The target was a DUF5678 domain-containing protein from the TACK group.

Target sequence: MTLVVKKVDERKLREFKAEAIRRGLTLSQAIEEAMDLWLSSRLLLTEADANNEAYAREKERLLKEHRGMYAVFAHARLVGVYATLDEVIAALKGIRPKHAVVVKVGEDKGGELEWWGGSTFL

Starting nanobody, numbered sequentially along the chain: QVQLQESGGGLVQAGGSLRLSCAASGTYLIILTLGWYRQAPGKEREFVAAIDIYGDTNYADSVKGRFTISRDNAKNTVYLQMNSLKPEDTAVYYCAVSLSLSDRRGNFQYWGQGTQVTVSS

In silico complex, binder last:
Amino acid sequence: MTLVVKKVDERKLREFKAEAIRRGLTLSQAIEEAMDLWLSSRLLLTEADANNEAYAREKERLLKEHRGMYAVFAHARLVGVYATLDEVIAALKGIRPKHAVVVKVGEDKGGELEWWGGSTFL
Amino acid sequence: QVQLQESGGGLVQAGGSLRLSCAASGTYLIILTLGWYRQAPGKEREFVAAIDIYGDTNYADSVKGRFTISRDNAKNTVYLQMNSLKPEDTAVYYCAVSLSLSDRRGNFQYWGQGTQVTVSS
């Protein structure tokens, strides 16, 4: 498929092409890597926020009923609560999400999840 | 706050072995993808290896057959066994984490402070 882009910053494009050469990539391969990075970063942030919010909604109940177990959140919902990480891995294989929140219930500080690249519960 | 602490670096003769480890602390999440990058003086940081929560691995061509990545999921800890070391492996090695199960390279969002590996000829 052919892509045509107009009004691109010439200095940025020149540096991008030079970097592709240094990495041994064609321009097409470098562009696809950049698209993957852009899509994954945005998609990941959105999914991470949704999954963290789902955990926040369920946290109080989980602490009362399932302390010491693993809770799995994906696609903005609680997927399940499991006694072992082997069970967690099996559940994740069954749905193959791009992102998940896996929490051992009762081990988070202050009831909030933080990630250095984006706190969801400030 | 999440902290990544690498250890196991040092000075070793060519042909020797080192085992790096990196533990994530200050987080209650089980990390889905863990990896290693390295940066030699004057060069860009480059991918070395990654392993996901399923145990699936990916290696840079320059290290295949010599390096082995492994992890302990419950401890959020990743290891890098480095065998048959060459002077070209001299670099600062950084562990890295990702929140995505589809990330392979360059999408790691948090990095450790690094550990120096020096391979003398």

All structures and changes in binding were computed by a model that assessed predicted interfaces, and none was measured.

## Candidate 1

Val97Phe+Gly106Ile+Asn107Val+Gln109Met, all in CDR3, sharply decreased predicted affinity relative to the starting design, which remained the reference. Val97 had rested against target Trp116 and Asn107 had grazed target Leu37, while the other two positions made no steady contact. The candidate could not be placed reliably on the target, so crowding by the larger phenylalanine was only a possible cause.

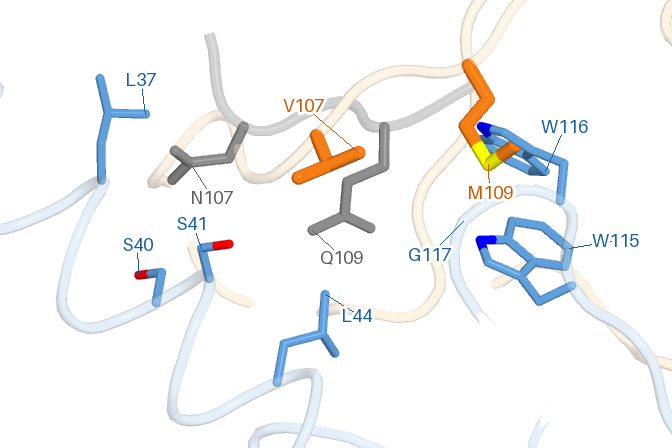
Gln109Met and Asn107Val overlaid on the reference pose near target Leu37, Trp115 and Trp116, with old side chains gray, new ones orange and target residues blue. Throughout, dashed lines are the polar contacts of just the one model drawn; the text counts only contacts that most of the models share.

## Candidate 2

Predicted affinity decreased with Tyr54Trp+Ser102Thr+Asp103Glu+Tyr110Ser. In CDR2, Tyr54 had packed against target Ile89, Leu92 and Lys93 and hydrogen-bonded to the Leu92 backbone, whereas the three CDR3 residues had little or no contact. A bulkier indole may have fitted this helix poorly, but no dependable pose emerged to show it.

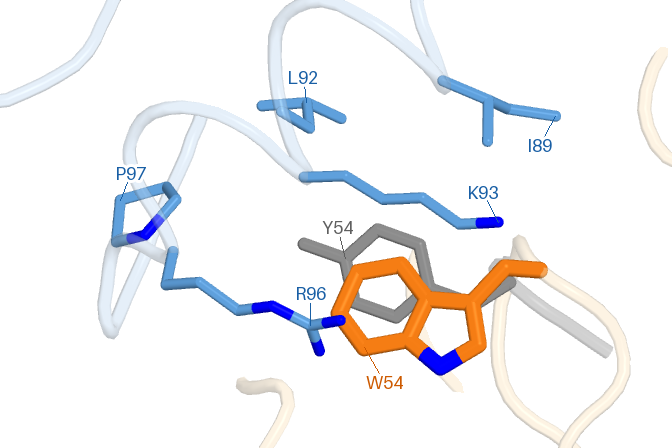
Tyr54Trp overlaid on the reference pose beside target Ile89, Leu92 and Lys93.

## Candidate 3

Leu29Met+Tyr54His produced a large decrease in predicted affinity. Leu29, in CDR1, had only brushed the target strand from Val101 to Val103, while Tyr54 lay against the helix. Histidine is smaller and more polar than tyrosine and may have covered target Ile89 and Leu92 less well, although the uncertain pose left either substitution open to blame.

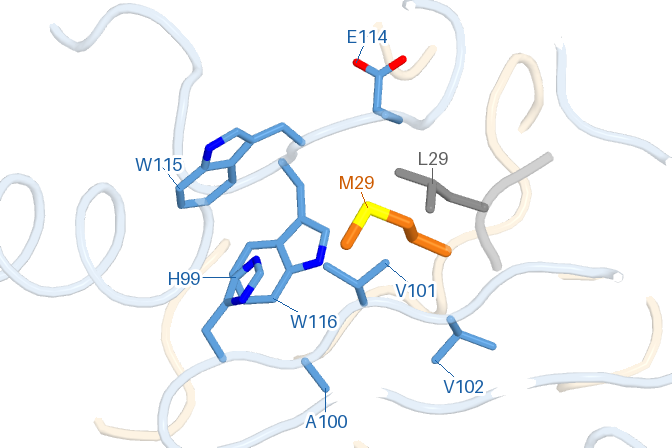
Leu29Met near target Val101, Val102 and Trp116.

## Candidate 4

With Ile53Lys+Asp103Glu+Asn107Leu+Tyr110Val, predicted affinity again decreased steeply. Of the replaced residues, only Ile53 had made a firm contact, with target Ile89. Placing a charge against that hydrophobic side chain was a plausible cost, but the model found no convincing arrangement of the complex.

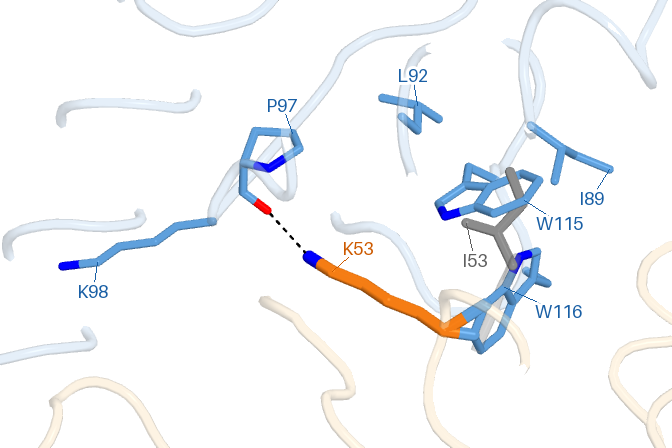
Ile53Lys with target Ile89 and Leu92.

## Candidate 5

Thr27Asn+Leu99Lys decreased predicted affinity, leaving the starting design as the reference. Thr27 had no steady partner, whereas binder Leu99 lay against target His99. Exchanging a compact hydrophobic side chain for a flexible, charged one may have disrupted that packing, though the new contacts could not be determined.

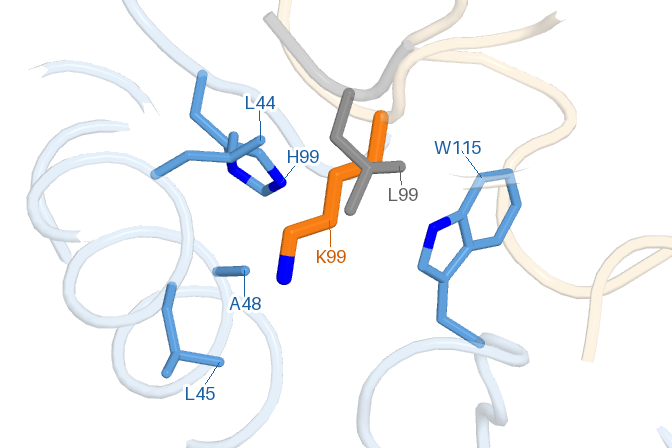
Leu99Lys overlaid on the reference pose near target Leu44, His99 and Trp115.

## Candidate 6

Tyr28Gly+Leu29Tyr+Ser102Tyr+Gln109Asp increased predicted affinity, and this candidate became the reference. The nanobody shifted on the target. Tyr28 had packed against target Glu107 and Asp108 and hydrogen-bonded to the Lys109 backbone, whereas Gly28 made only glancing contacts. Its neighbour gained far more: where Leu29 had skimmed the strand, Tyr29 packed against target Tyr55, Val101, Val103 and Trp116 and hydrogen-bonded to Asn52.

In CDR3, Tyr102 replaced serine's faint contact with packing against target Pro97 and Lys98 and a hydrogen bond to the Arg96 backbone. Binder position 109 still had no steady partner. The new aromatic rings probably covered surface that smaller residues had left open, but no substitution could be credited individually.

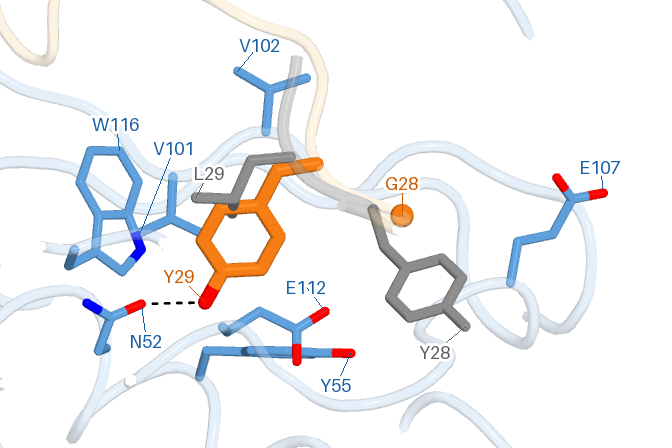
Leu29Tyr and Tyr28Gly with target Asn52, Tyr55, Val101, Glu107 and Trp116.

## Candidate 7

Tyr54Val left predicted affinity essentially unchanged and was not retained. Tyrosine had contacted target Leu92, Lys93 and Arg96, while valine contacted Ile89 and Lys93. The hydrogen bond to the target Leu92 backbone disappeared, as did that between binder Tyr102 and target Arg96. Either these bonds contributed little, or the new hydrophobic contact offset their loss.

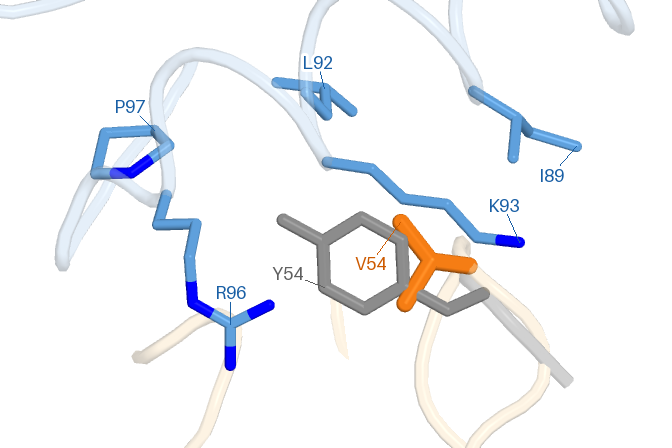
Tyr54Val beside target Ile89, Leu92, Lys93 and Arg96.

## Candidate 8

Predicted affinity also held steady with Tyr102Trp, and the reference was kept. Tryptophan maintained the packing against target Lys98 but lost the contact with Pro97 and the bond to the Arg96 backbone. This suggested that the position did not depend on tyrosine's hydroxyl.

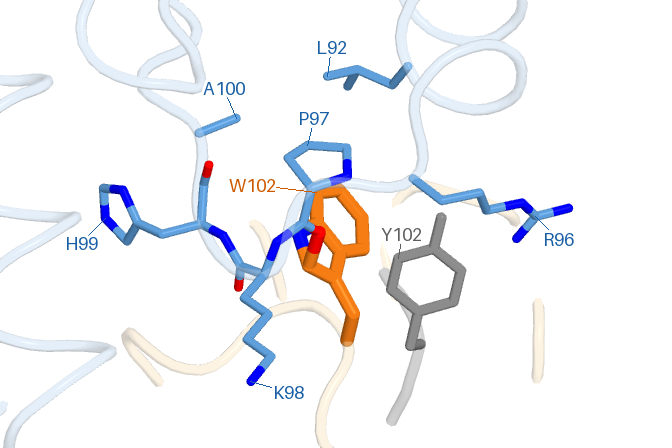
Tyr102Trp beside target Arg96, Pro97 and Lys98.

## Candidate 9

Ile30Thr+Ile53Thr+Ser100Glu+Tyr110Glu greatly decreased predicted affinity. Ile30 had packed against target Tyr70 and Val102 while pairing with the Val102 backbone. Ile53 had contacted target Leu92, Ser100 the backbone of target Lys98, and Tyr110 target Trp115. No reliable pose remained, plausibly because the substitutions removed nonpolar surface from all three loops while adding negative charge.

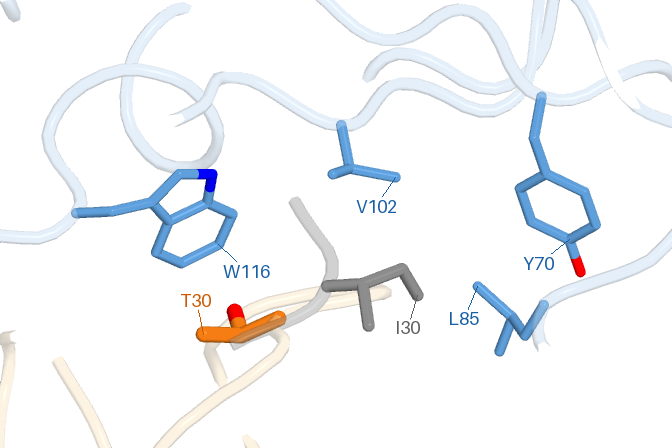
Ile30Thr with target Tyr70, Leu85 and Val102.

## Candidate 10

An increase in predicted affinity followed Leu34Met+Tyr54Phe, and both substitutions entered the reference. Binder position 34 had no steady target contact before or after. Phe54 gave up the hydrogen bond to target Leu92, but kept the packing against Leu92, Lys93 and Arg96 and added Ile89.

Elsewhere, binder Asp56 formed a salt bridge with target Arg96, binder Val97 met target Trp116, and binder Leu99 paired backbones with target Ala100, while binder Tyr29 lost its bond to target Asn52. A wholly nonpolar ring may have suited the helix better, although an indirect effect of Met34 could not be excluded.

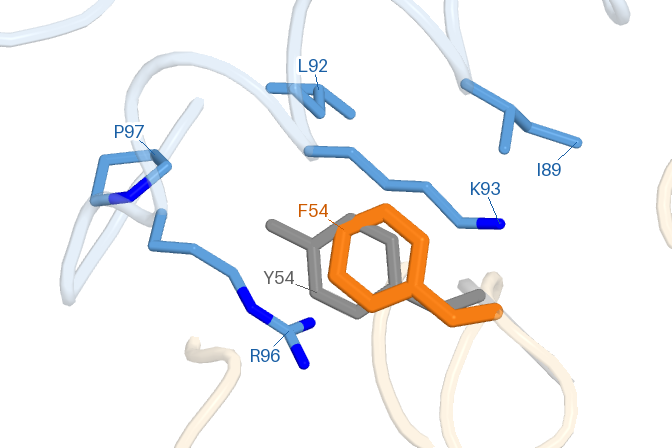
Tyr54Phe beside target Ile89, Leu92, Lys93 and Arg96.

## Candidate 11

Gly28Phe+Phe54Val+Leu99Ile+Asp109Asn caused a large decrease in predicted affinity. In the reference, Gly28 and Leu99 paired backbones with target Lys104 and Ala100, respectively, and Phe54 covered the helix. Asp109 now lay against target Trp116 and bonded to the Gly117 backbone. Bulk at position 28 or beta-branching at 99 could have disturbed the pairing, but without a credible pose the cause remained unresolved.

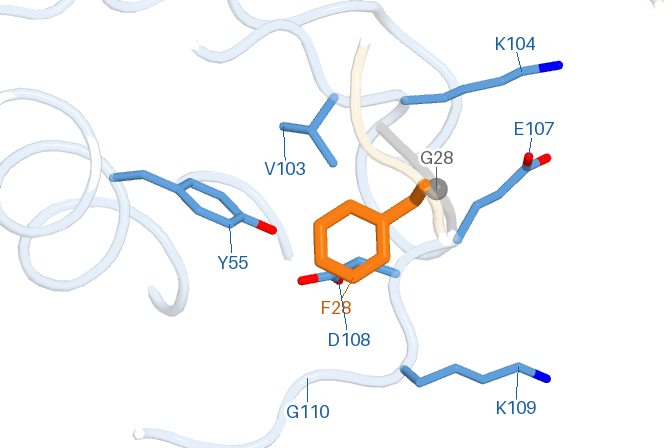
Gly28Phe overlaid on the reference pose near target Val103, Lys104 and Glu107.

## Candidate 12

Predicted affinity decreased markedly with Leu32Phe+Tyr110Thr. Leu32 had sat against target Ala100, and Tyr110 against target Trp116. Phenylalanine may have been too large beside the strand, or threonine too short to reach the tryptophan. The modelled complex was too uncertain to distinguish these explanations.

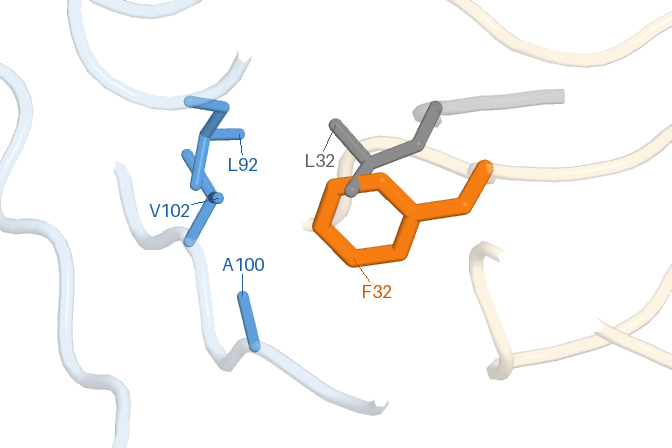
Leu32Phe with target Leu92, Ala100 and Val102.

## Candidate 13

Ile53Phe+Ser100Ala decreased predicted affinity and was set aside. Phe53 retained isoleucine's contacts with target Ile89 and Leu92 and added Val88, while Ala100 lost serine's contact with target Leu44. The pose shifted, separating binder Val2 and Tyr29 from target Trp116 and binder Ile30 from target Leu85, although Tyr29 regained its bond to target Asn52. The local gain on the helix appeared to be outweighed by packing lost elsewhere.

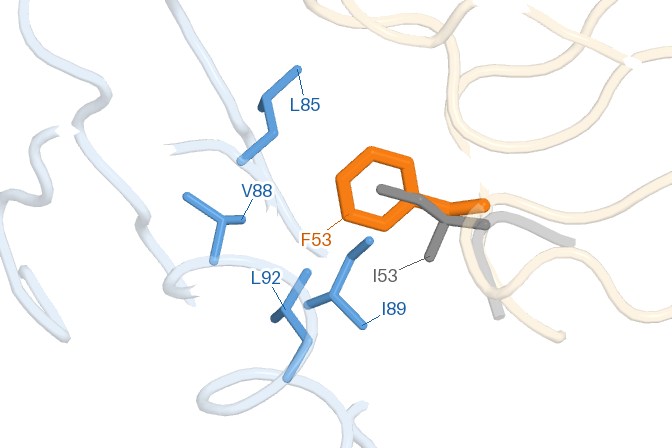
Ile53Phe beside target Leu85, Val88, Ile89 and Leu92.

## Candidate 14

Arg104Tyr increased predicted affinity and was carried into the reference. Neither side chain made steady contact with the target. Binder Leu99 gained packing against target Val101, and binder Tyr102 moved from target Lys98 to Arg96, which lost its contact with binder Phe54 and its salt bridge with binder Asp56. These exchanges did not clearly explain the increase, which may have arisen through the conformation of CDR3.

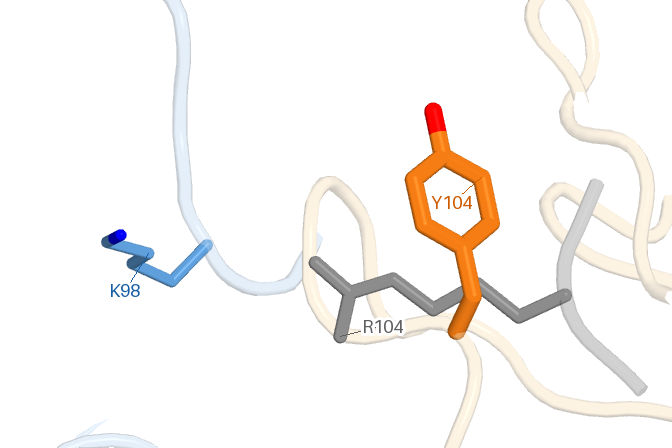
Arg104Tyr with target Lys98.

## Candidate 15

With Tyr29Leu+Gly106Thr+Asp109Gly+Tyr110Ser, predicted affinity decreased, so the reference stood. Leu29 still reached target Val103 and Trp116 but no longer Tyr55, Val101 or Glu114. Binder positions 109 and 110 lost their contacts around target Trp116, and position 106 still had none. In the shifted pose, binder Thr27 also lost a hydrogen bond to target Glu114, and binder Leu99 its packing against target Val101. Together, the smaller side chains probably left this surface less well covered.

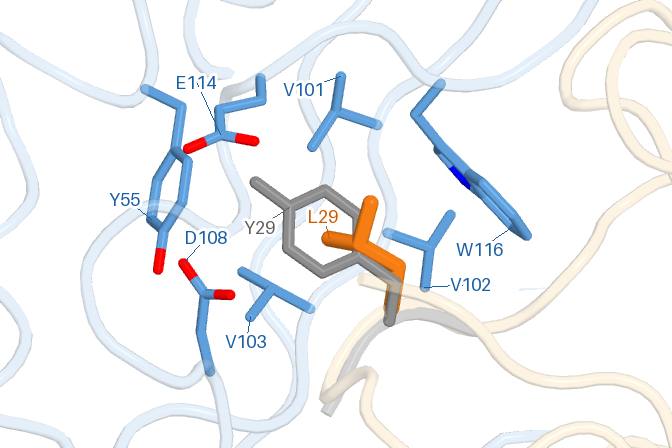
Tyr29Leu with target Tyr55, Val101, Val103, Glu114 and Trp116.

## The final design and the target's preferences

Candidate 14 was the best design, carrying Tyr28Gly+Leu29Tyr+Leu34Met+Tyr54Phe+Ser102Tyr+Arg104Tyr+Gln109Asp. Its predicted affinity was far above that of the starting nanobody, and its interface was modelled with moderate confidence.

Final sequence: QVQLQESGGGLVQAGGSLRLSCAASGTGYIILTMGWYRQAPGKEREFVAAIDIFGDTNYADSVKGRFTISRDNAKNTVYLQMNSLKPEDTAVYYCAVSLSLYDYRGNFDYWGQGTQVTVSS

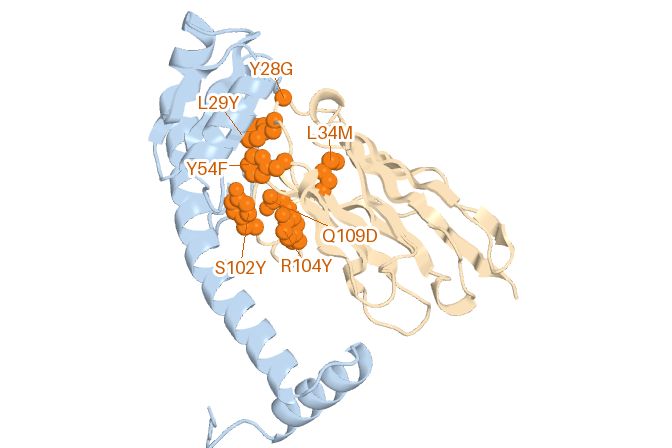
The final complex, with the target pale blue, the binder pale orange and side chains that differ from the start shown as orange spheres.

The predictions favored a binder that followed the target backbone, with binder Gly28, Ile30, Leu99 and Leu101 hydrogen-bonded to target Lys104, Val102, Ala100 and Lys98, respectively. Around this pairing, they favored aliphatic side chains at binder positions 30, 32 and 99, and a tyrosine at 29 that spanned target Tyr55, the strand and Trp116. Binder Val2, Ile31, Val97, Leu99, Asp109 and Tyr110 also surrounded that tryptophan. Against the target helix, the preferred combination was Ile53 with Phe54, and a hydroxyl at 54 appeared dispensable. Binder position 102 accepted tyrosine or tryptophan, while 104 favored tyrosine over arginine without a steady contact.

The predictions disfavored candidates that put polar or charged residues at binder positions 30, 53 or 99, phenylalanine at 28, 32 or 53, histidine or tryptophan at 54, or smaller side chains around target Trp116. Because these substitutions were all tested in combinations, their individual costs remained inferences.